# Nanobody substitutions against an excisionase family DNA-binding protein

The target is an excisionase family DNA-binding protein from Actinomycetes.

Target sequence: MNERYLSVVQVAELLGTTVRFPRRLVEERRITYVKVGRHVRIPESAVYAFIAANTFEPRRRGLVAA

Starting nanobody, numbered sequentially along the chain: DVQLVESGGGLVQPGGSLRLSCAASGFTDDDYTDGWFRQAPGKEREFIGTIRSIGGSTWYAVSEKGRFTISRDNSKNTLYLQMNSLRPEDTAVYYCARLVNRDGRLEKVYWGQGTLVTVSS

In silico complex, binder last:
């Protein structure tokens, strides 16, 4: 399976959020990511898993609502 | 109550085209991102693409490059997925989702029940 990796900006575009939002997800370790050099890269599967974890739930998996 | 209902799935031959619809009802939010996803038998659900409610900008997974188009009819509150050049590997249950945002953050995700697309000769 070929999996696409996304930048933080691309994740924000996909989700329709500010760039700060996925940046905080990475900083708080709320989404799987890797570093390629200095660049954060987020697998598409991790973005899907994050979306699924927010389905119909007031609380997020492993997080306290901010 | 909020509801997303996919329709338009069915059996199609390789190389064919199909348009899926996702009708939204009961929603009062005005800042959201709608998306299409699919899940093939024995595989994880995967991302196809999204479209913003405000401005209508789209984002697509690279694997669907050039074959699939997402559009929206605001007067009908309906999301569409146009699929062209279909292959047997596109056989999956297709889901629409609404990602409701608040203050630039993802707040809640709603899913439809899915519609089956089978691509087979």
């Amino acid at each position: 399976m070929n999996e696409r990796y996304l930048s933080v900006v691309q994740v924000a575009e996909l989700l329709g959020t500010t760039v700060r939002f996925p940046r905080r997800l990475v900083e708080e370790r709320r989404i799987t990511y890797v570093k390629v050099g200095r660049h954060v890269r987020i697998p598409e599967s991790a973005v899907y898993a994050f979306i699924a974890a927010n389905t119909f739930e007031p609380r997020r998996r492993g997080l306290v609502a901010a | 109550d909020v509801q997303l209902v996919e329709s338009g799935g069915g059996l199609v031959q390789p190389g064919g085209s199909l348009r899926l619809s996702c009708a939204a009802s009961g929603f009062t939010d005005d800042d959201y991102t709608d998306g299409w996803f699919r899940q093939a038998p024995g595989k994880e659900r995967e991302f196809i693409g999204t479209i913003r409610s405000i401005g209508g900008s789209t984002w697509y997974a690279v694997s669907e490059k050039g074959r699939f188009t997402i559009s929206r009819d605001n007067s009908k509150n309906t999301l569409y997925l146009q699929m062209n050049s279909l292959r047997p590997e596109d056989t999956a249950v297709y889901y629409c989702a609404r990602l409701v945002n608040r203050d630039g953050r993802l707040e809640k995700v709603y899913w439809g029940q899915g519609t089956l697309v089978t691509v087979s000769s």

All structures and binding outcomes here are computed predictions; none comes from a laboratory measurement.

## L to R at position 106

Should this CDR3 substitution be considered a gain of binding?

Prediction: No, it loses binding, and the starting design stays. Binder L106 rests against target F21 and F50, while the variant has no reliable pose. A charged side chain probably suits these aromatic rings poorly.

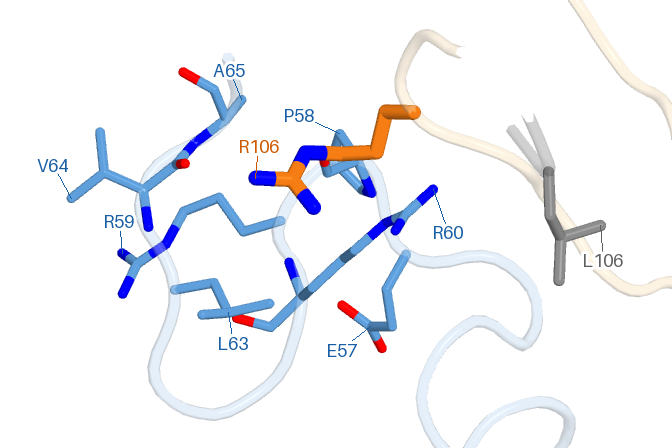
L to R at position 106, overlaid on the earlier pose, with the old side chain gray, the new one orange and target residues including E57, R59 and R60 blue. Here and below, any dashes link polar atoms that lie close in one sampled model; the text counts only contacts that most of the models share.

## T to I at position 33, R to Y at 52, L to F at 106

Is binding up, down or flat after these three substitutions?

Prediction: Far down, so none is kept. Binder T33 hydrogen-bonds to the target's L15 backbone, while binder R52 meets target G16 and binder L106 meets the two phenylalanines. The variant cannot be placed with confidence, and no single substitution can be blamed.

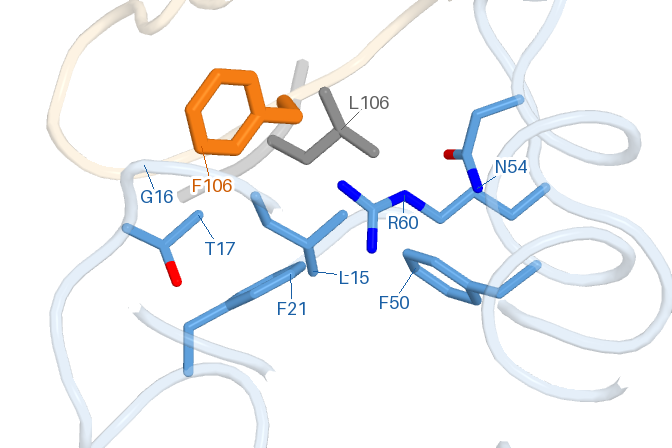
L to F at position 106, overlaid on the earlier pose, with target F21, F50 and N54.

## R to D at position 105

What is the binding outcome of reversing this CDR3 charge?

Prediction: No meaningful shift, and R105 stays. Aspartate keeps the contact with target F21 and adds a salt bridge to target R24. The cost of shedding water may offset that attraction.

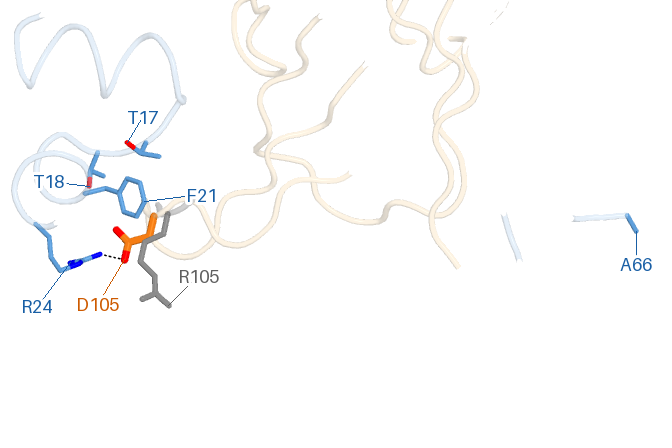
R to D at position 105, with target F21 and R24.

## W to Y at position 59

Does this CDR2 substitution help, hurt or make no difference?

Prediction: It makes little difference, and W59 stays. Both rings lie against target L6 and L14, and tyrosine adds a hydrogen bond to target E44. Either aromatic seems adequate to cover the leucines.

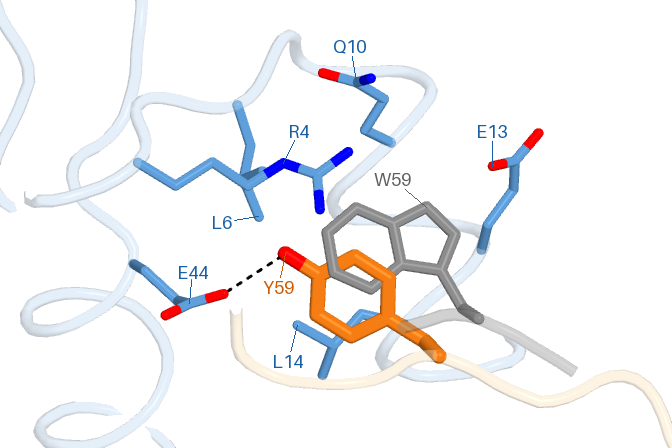
W to Y at position 59, with target L6, L14 and E44.

## T to I at position 50, N to D at 101, V to I at 109

Should this be considered a gain-of-binding variant?

Prediction: No, it loses binding heavily and is dropped. Binder T50 and N101 hydrogen-bond to the target backbone at L14 and G16 respectively, and binder V109 sits against target I51 and N54. Isoleucine lacks threonine's hydroxyl and aspartate lacks asparagine's hydrogen-bond donor, but without a dependable pose the cause remains open.

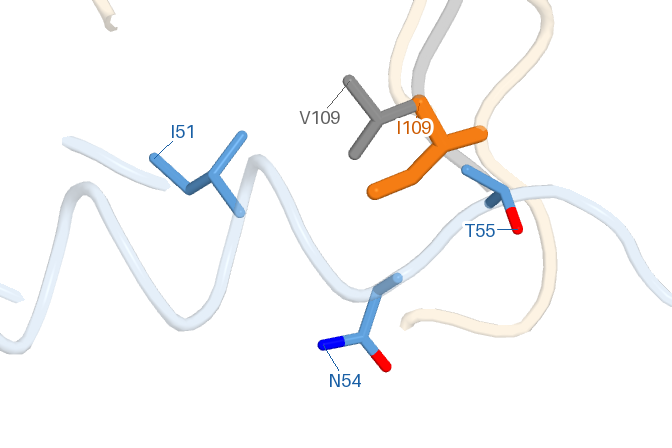
V to I at position 109, with target I51, N54 and T55.

## R to N at position 52

Up, down or flat: where does this CDR2 substitution leave binding?

Prediction: Flat, and R52 stays. Arginine reaches target G16, whereas the shorter asparagine makes no lasting contact. That suggests the original contact contributes little.

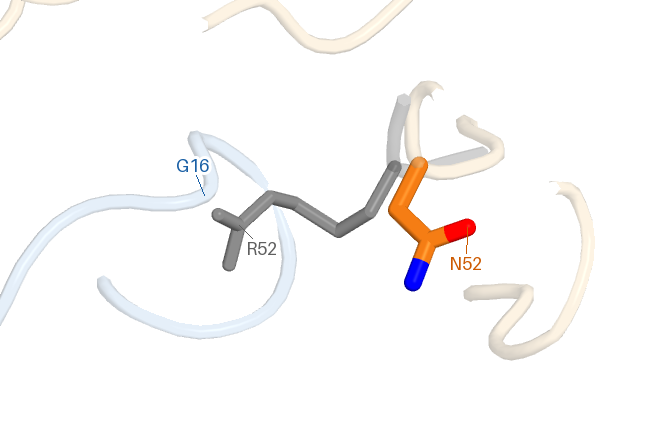
R to N at position 52, with target G16.

## R to K at position 52, L to K at 99, Y to R at 110

What is the binding outcome of this combination?

Prediction: A large reduction, so it is discarded. Besides altering the contact with target G16, it puts charges where binder L99 meets target L15 and I51, and where binder Y110 meets target F56. Those hydrophobic partners plausibly disfavor charge, though no trustworthy pose emerges and the effects cannot be separated.

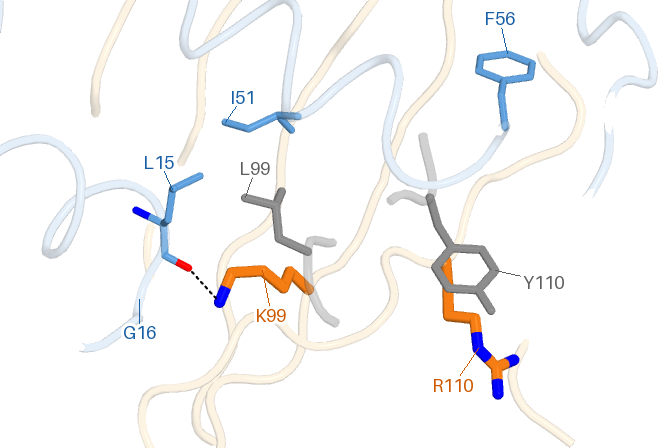
L to K at position 99 and Y to R at 110, with target L15, I51 and F56.

## N to A at position 101

How does this CDR3 substitution rate: helpful, harmful or neutral?

Prediction: Neutral, and N101 stays. Alanine gives up the hydrogen bond to the target's G16 backbone and only grazes G16 and T17. The pose shifts, and binder T33 loses its bond to target L15, so neither bond appears essential here.

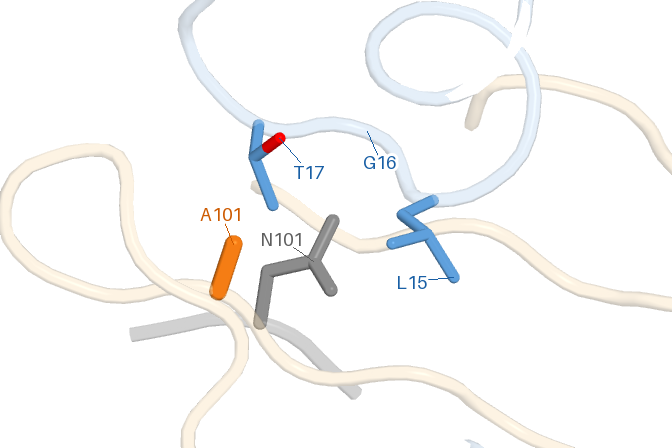
N to A at position 101, with target L15, G16 and T17.

## L to Y at position 106

Does this count as a gain-of-binding variant?

Prediction: No, it loses binding, and L106 stays. Leucine's fit against target F21 and F50 gives way to an uncertain pose. Tyrosine may be too large or too polar for the loop as it sits.

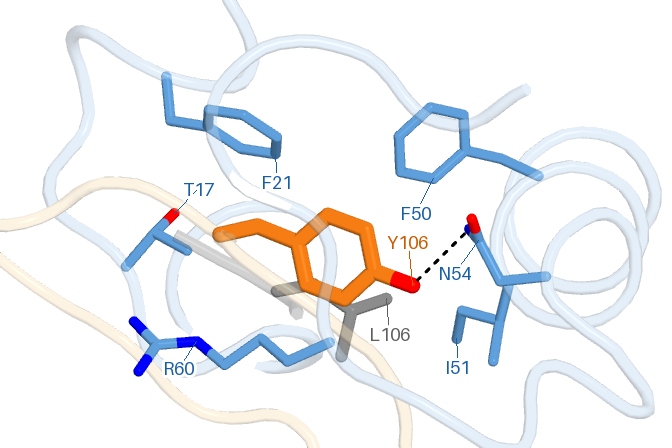
L to Y at position 106, with target F21, F50 and I51.

## W to Y at position 59, N to Y at 101, V to Y at 109

Is binding up, down or flat with three new tyrosines?

Prediction: Sharply down, and none is kept. The originals contact target L6 and L14, G16, and I51 and N54 respectively; the variant finds no convincing pose. Binder Y59 is tolerated alone, so suspicion falls on the two CDR3 substitutions or on the combination.

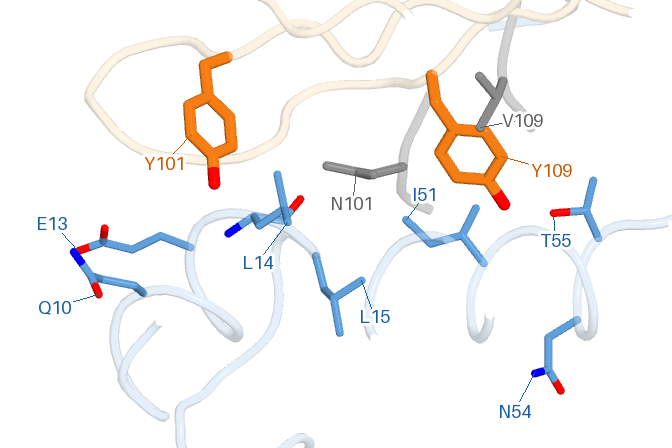
V to Y at position 109 and N to Y at 101, with target L14, L15, I51 and N54.

## T to S at position 33

What is the binding outcome of this CDR1 substitution?

Prediction: No meaningful shift, and T33 stays. Threonine presses against target L15 and bonds to its backbone, while serine merely brushes L15 and G16. A small polar residue seems sufficient, even with looser contact.

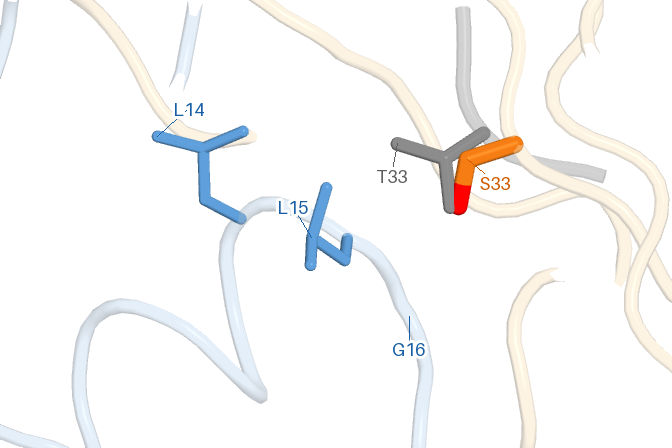
T to S at position 33, with target L14, L15 and G16.

## L to H at position 106

Is histidine here helpful, harmful or neutral?

Prediction: Harmful, so the starting design remains the best design so far. No clear pose shows what replaces leucine's contacts with target F21 and F50. A polar ring may fit poorly in this version of the loop.

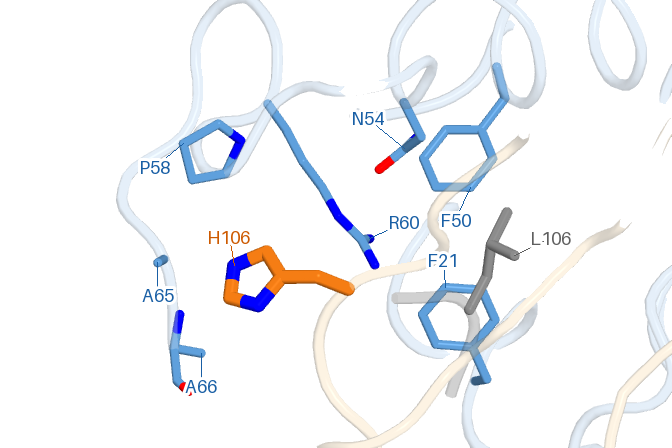
L to H at position 106, overlaid on the earlier pose, with target F21, F50 and N54.

## V to T at position 109

Should this CDR3 substitution be considered a gain of binding?

Prediction: Yes, it gains binding and gives the best design so far. Threonine still leans on target I51 and adds a hydrogen bond to its backbone. The main-chain bond to target N54 survives, though packing on N54 and the main-chain bond to F56 are lost. Elsewhere, binder F47 now meets target V47, and binder L106 reaches target I51. Threonine probably suits this helix end by adding a hydroxyl while keeping valine's shape.

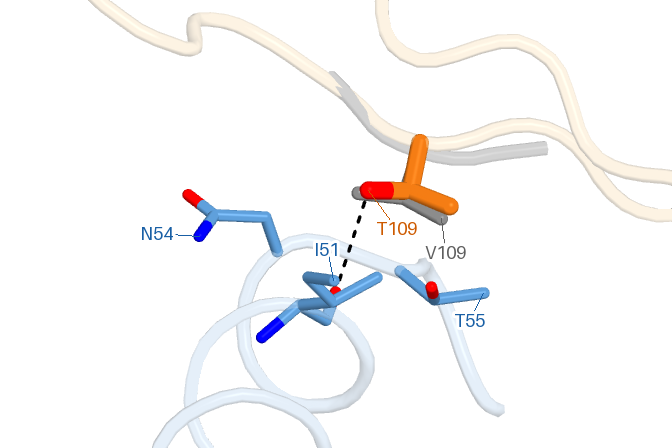
V to T at position 109, with target I51, N54 and T55.

## L to H at position 106, with T109

Is binding up, down or flat when histidine joins binder T109?

Prediction: Up, making this the best design so far. Histidine keeps leucine's contacts with target F21 and F50 and trades I51 for N54, while binder N101 gains a hydrogen bond to the target's L15 backbone. The same substitution is predicted to hurt alongside binder V109, so T109 may seat the loop in a way that accommodates the ring.

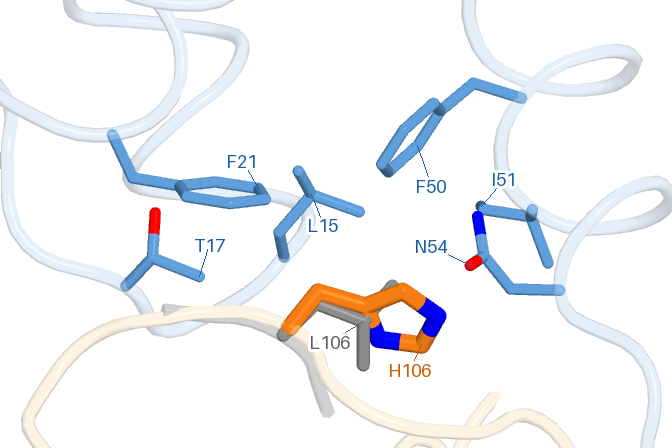
L to H at position 106, with target F21, F50, I51 and N54.

## T to V at position 33

What is the binding outcome of swapping this hydroxyl for a methyl?

Prediction: A large reduction, and T33 stays. Valine loses the hydrogen bond and close packing with target L15, only skimming L14, L15 and G16. Earlier variants lose that bond harmlessly, so its absence is an incomplete explanation. A nonpolar group may sit badly beside the target backbone, or the bond may matter more in this design.

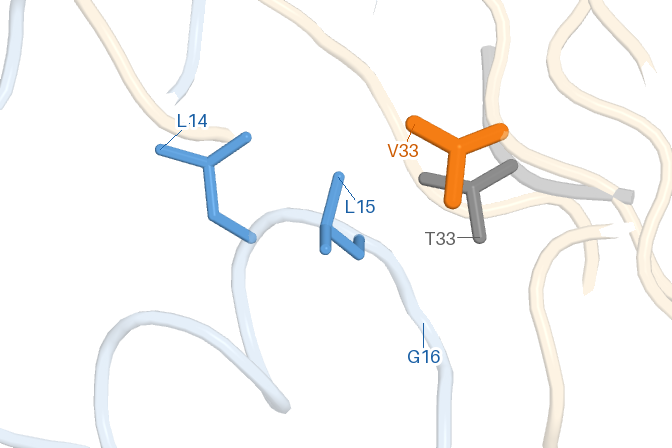
T to V at position 33, with target L14, L15 and G16.

## N to W at position 101, R to D at 105, H to L at 106

Does this CDR3 combination help, hurt or make no difference?

Prediction: It helps, and all three substitutions are kept. Binder W101 replaces hydrogen bonds to the target's L15 and G16 backbone with packing against L15, T17 and F21. Binder D105 stays on target F21 and adds salt bridges to R24 and R30, while binder L106 keeps target F50 and N54 but leaves F21.

Nearby, binder G104 switches its backbone hydrogen bonding from target T18 to R24, binder R52 bonds to the target's G16 backbone, and binder L99 leaves target L15. Broader packing and matched charges plausibly explain the gain, but no substitution can take sole credit; D105 alone is neutral in the starting design.

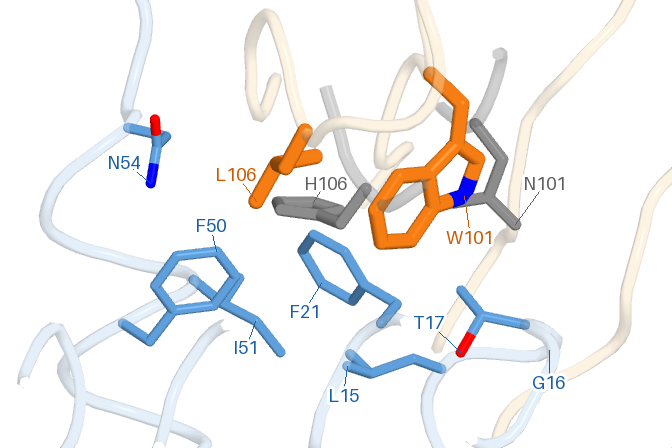
H to L at position 106 and N to W at 101, with target L15, T17, F21 and F50.

## What this target wants from a binder

The best design overall: DVQLVESGGGLVQPGGSLRLSCAASGFTDDDYTDGWFRQAPGKEREFIGTIRSIGGSTWYAVSEKGRFTISRDNSKNTLYLQMNSLRPEDTAVYYCARLVWRDGDLEKTYWGQGTLVTVSS

It carries N to W at position 101, R to D at 105 and V to T at 109. Its interface is confidently modelled, and its predicted binding is far better than the starting design's.

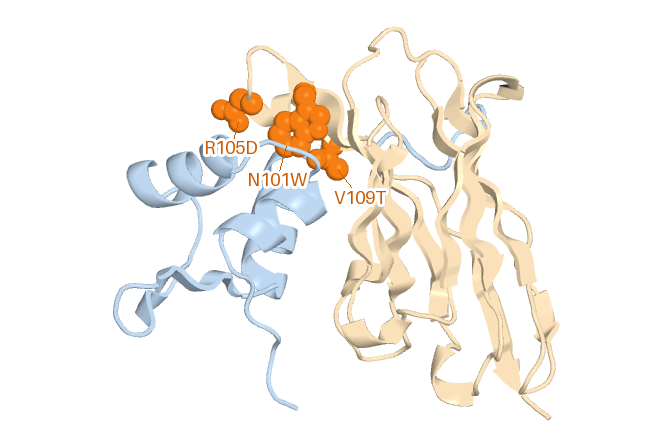
The final complex, with the target pale blue, the binder pale orange and the side chains of binder W101, D105 and T109 as orange spheres.

The predictions favor a CDR3 that covers the target's hydrophobic L15, F21, F50 and I51 and satisfies the polar groups around them. The clearest preference is threonine at binder position 109, bonding to the target's I51 backbone. Tryptophan at binder position 101, aspartate at 105 facing the target's arginines, and leucine at 106 are favored as a set. Histidine at 106 is favored only alongside T109.

Elsewhere on the binder, position 33 suits a small hydroxyl-bearing side chain, 59 accepts tryptophan or tyrosine, and 52 tolerates asparagine in the starting design. Binder T50, L99 and Y110 contact target L14, I51 and F56 respectively, and framework F37, R45, F47 and W111 gather around target Y48, though none of these is tested alone.

The predictions argue against valine at binder position 33 and arginine or tyrosine at 106. More tentatively, since the evidence comes from combinations, they disfavor positive charge at 99 and 110 and larger side chains at 109.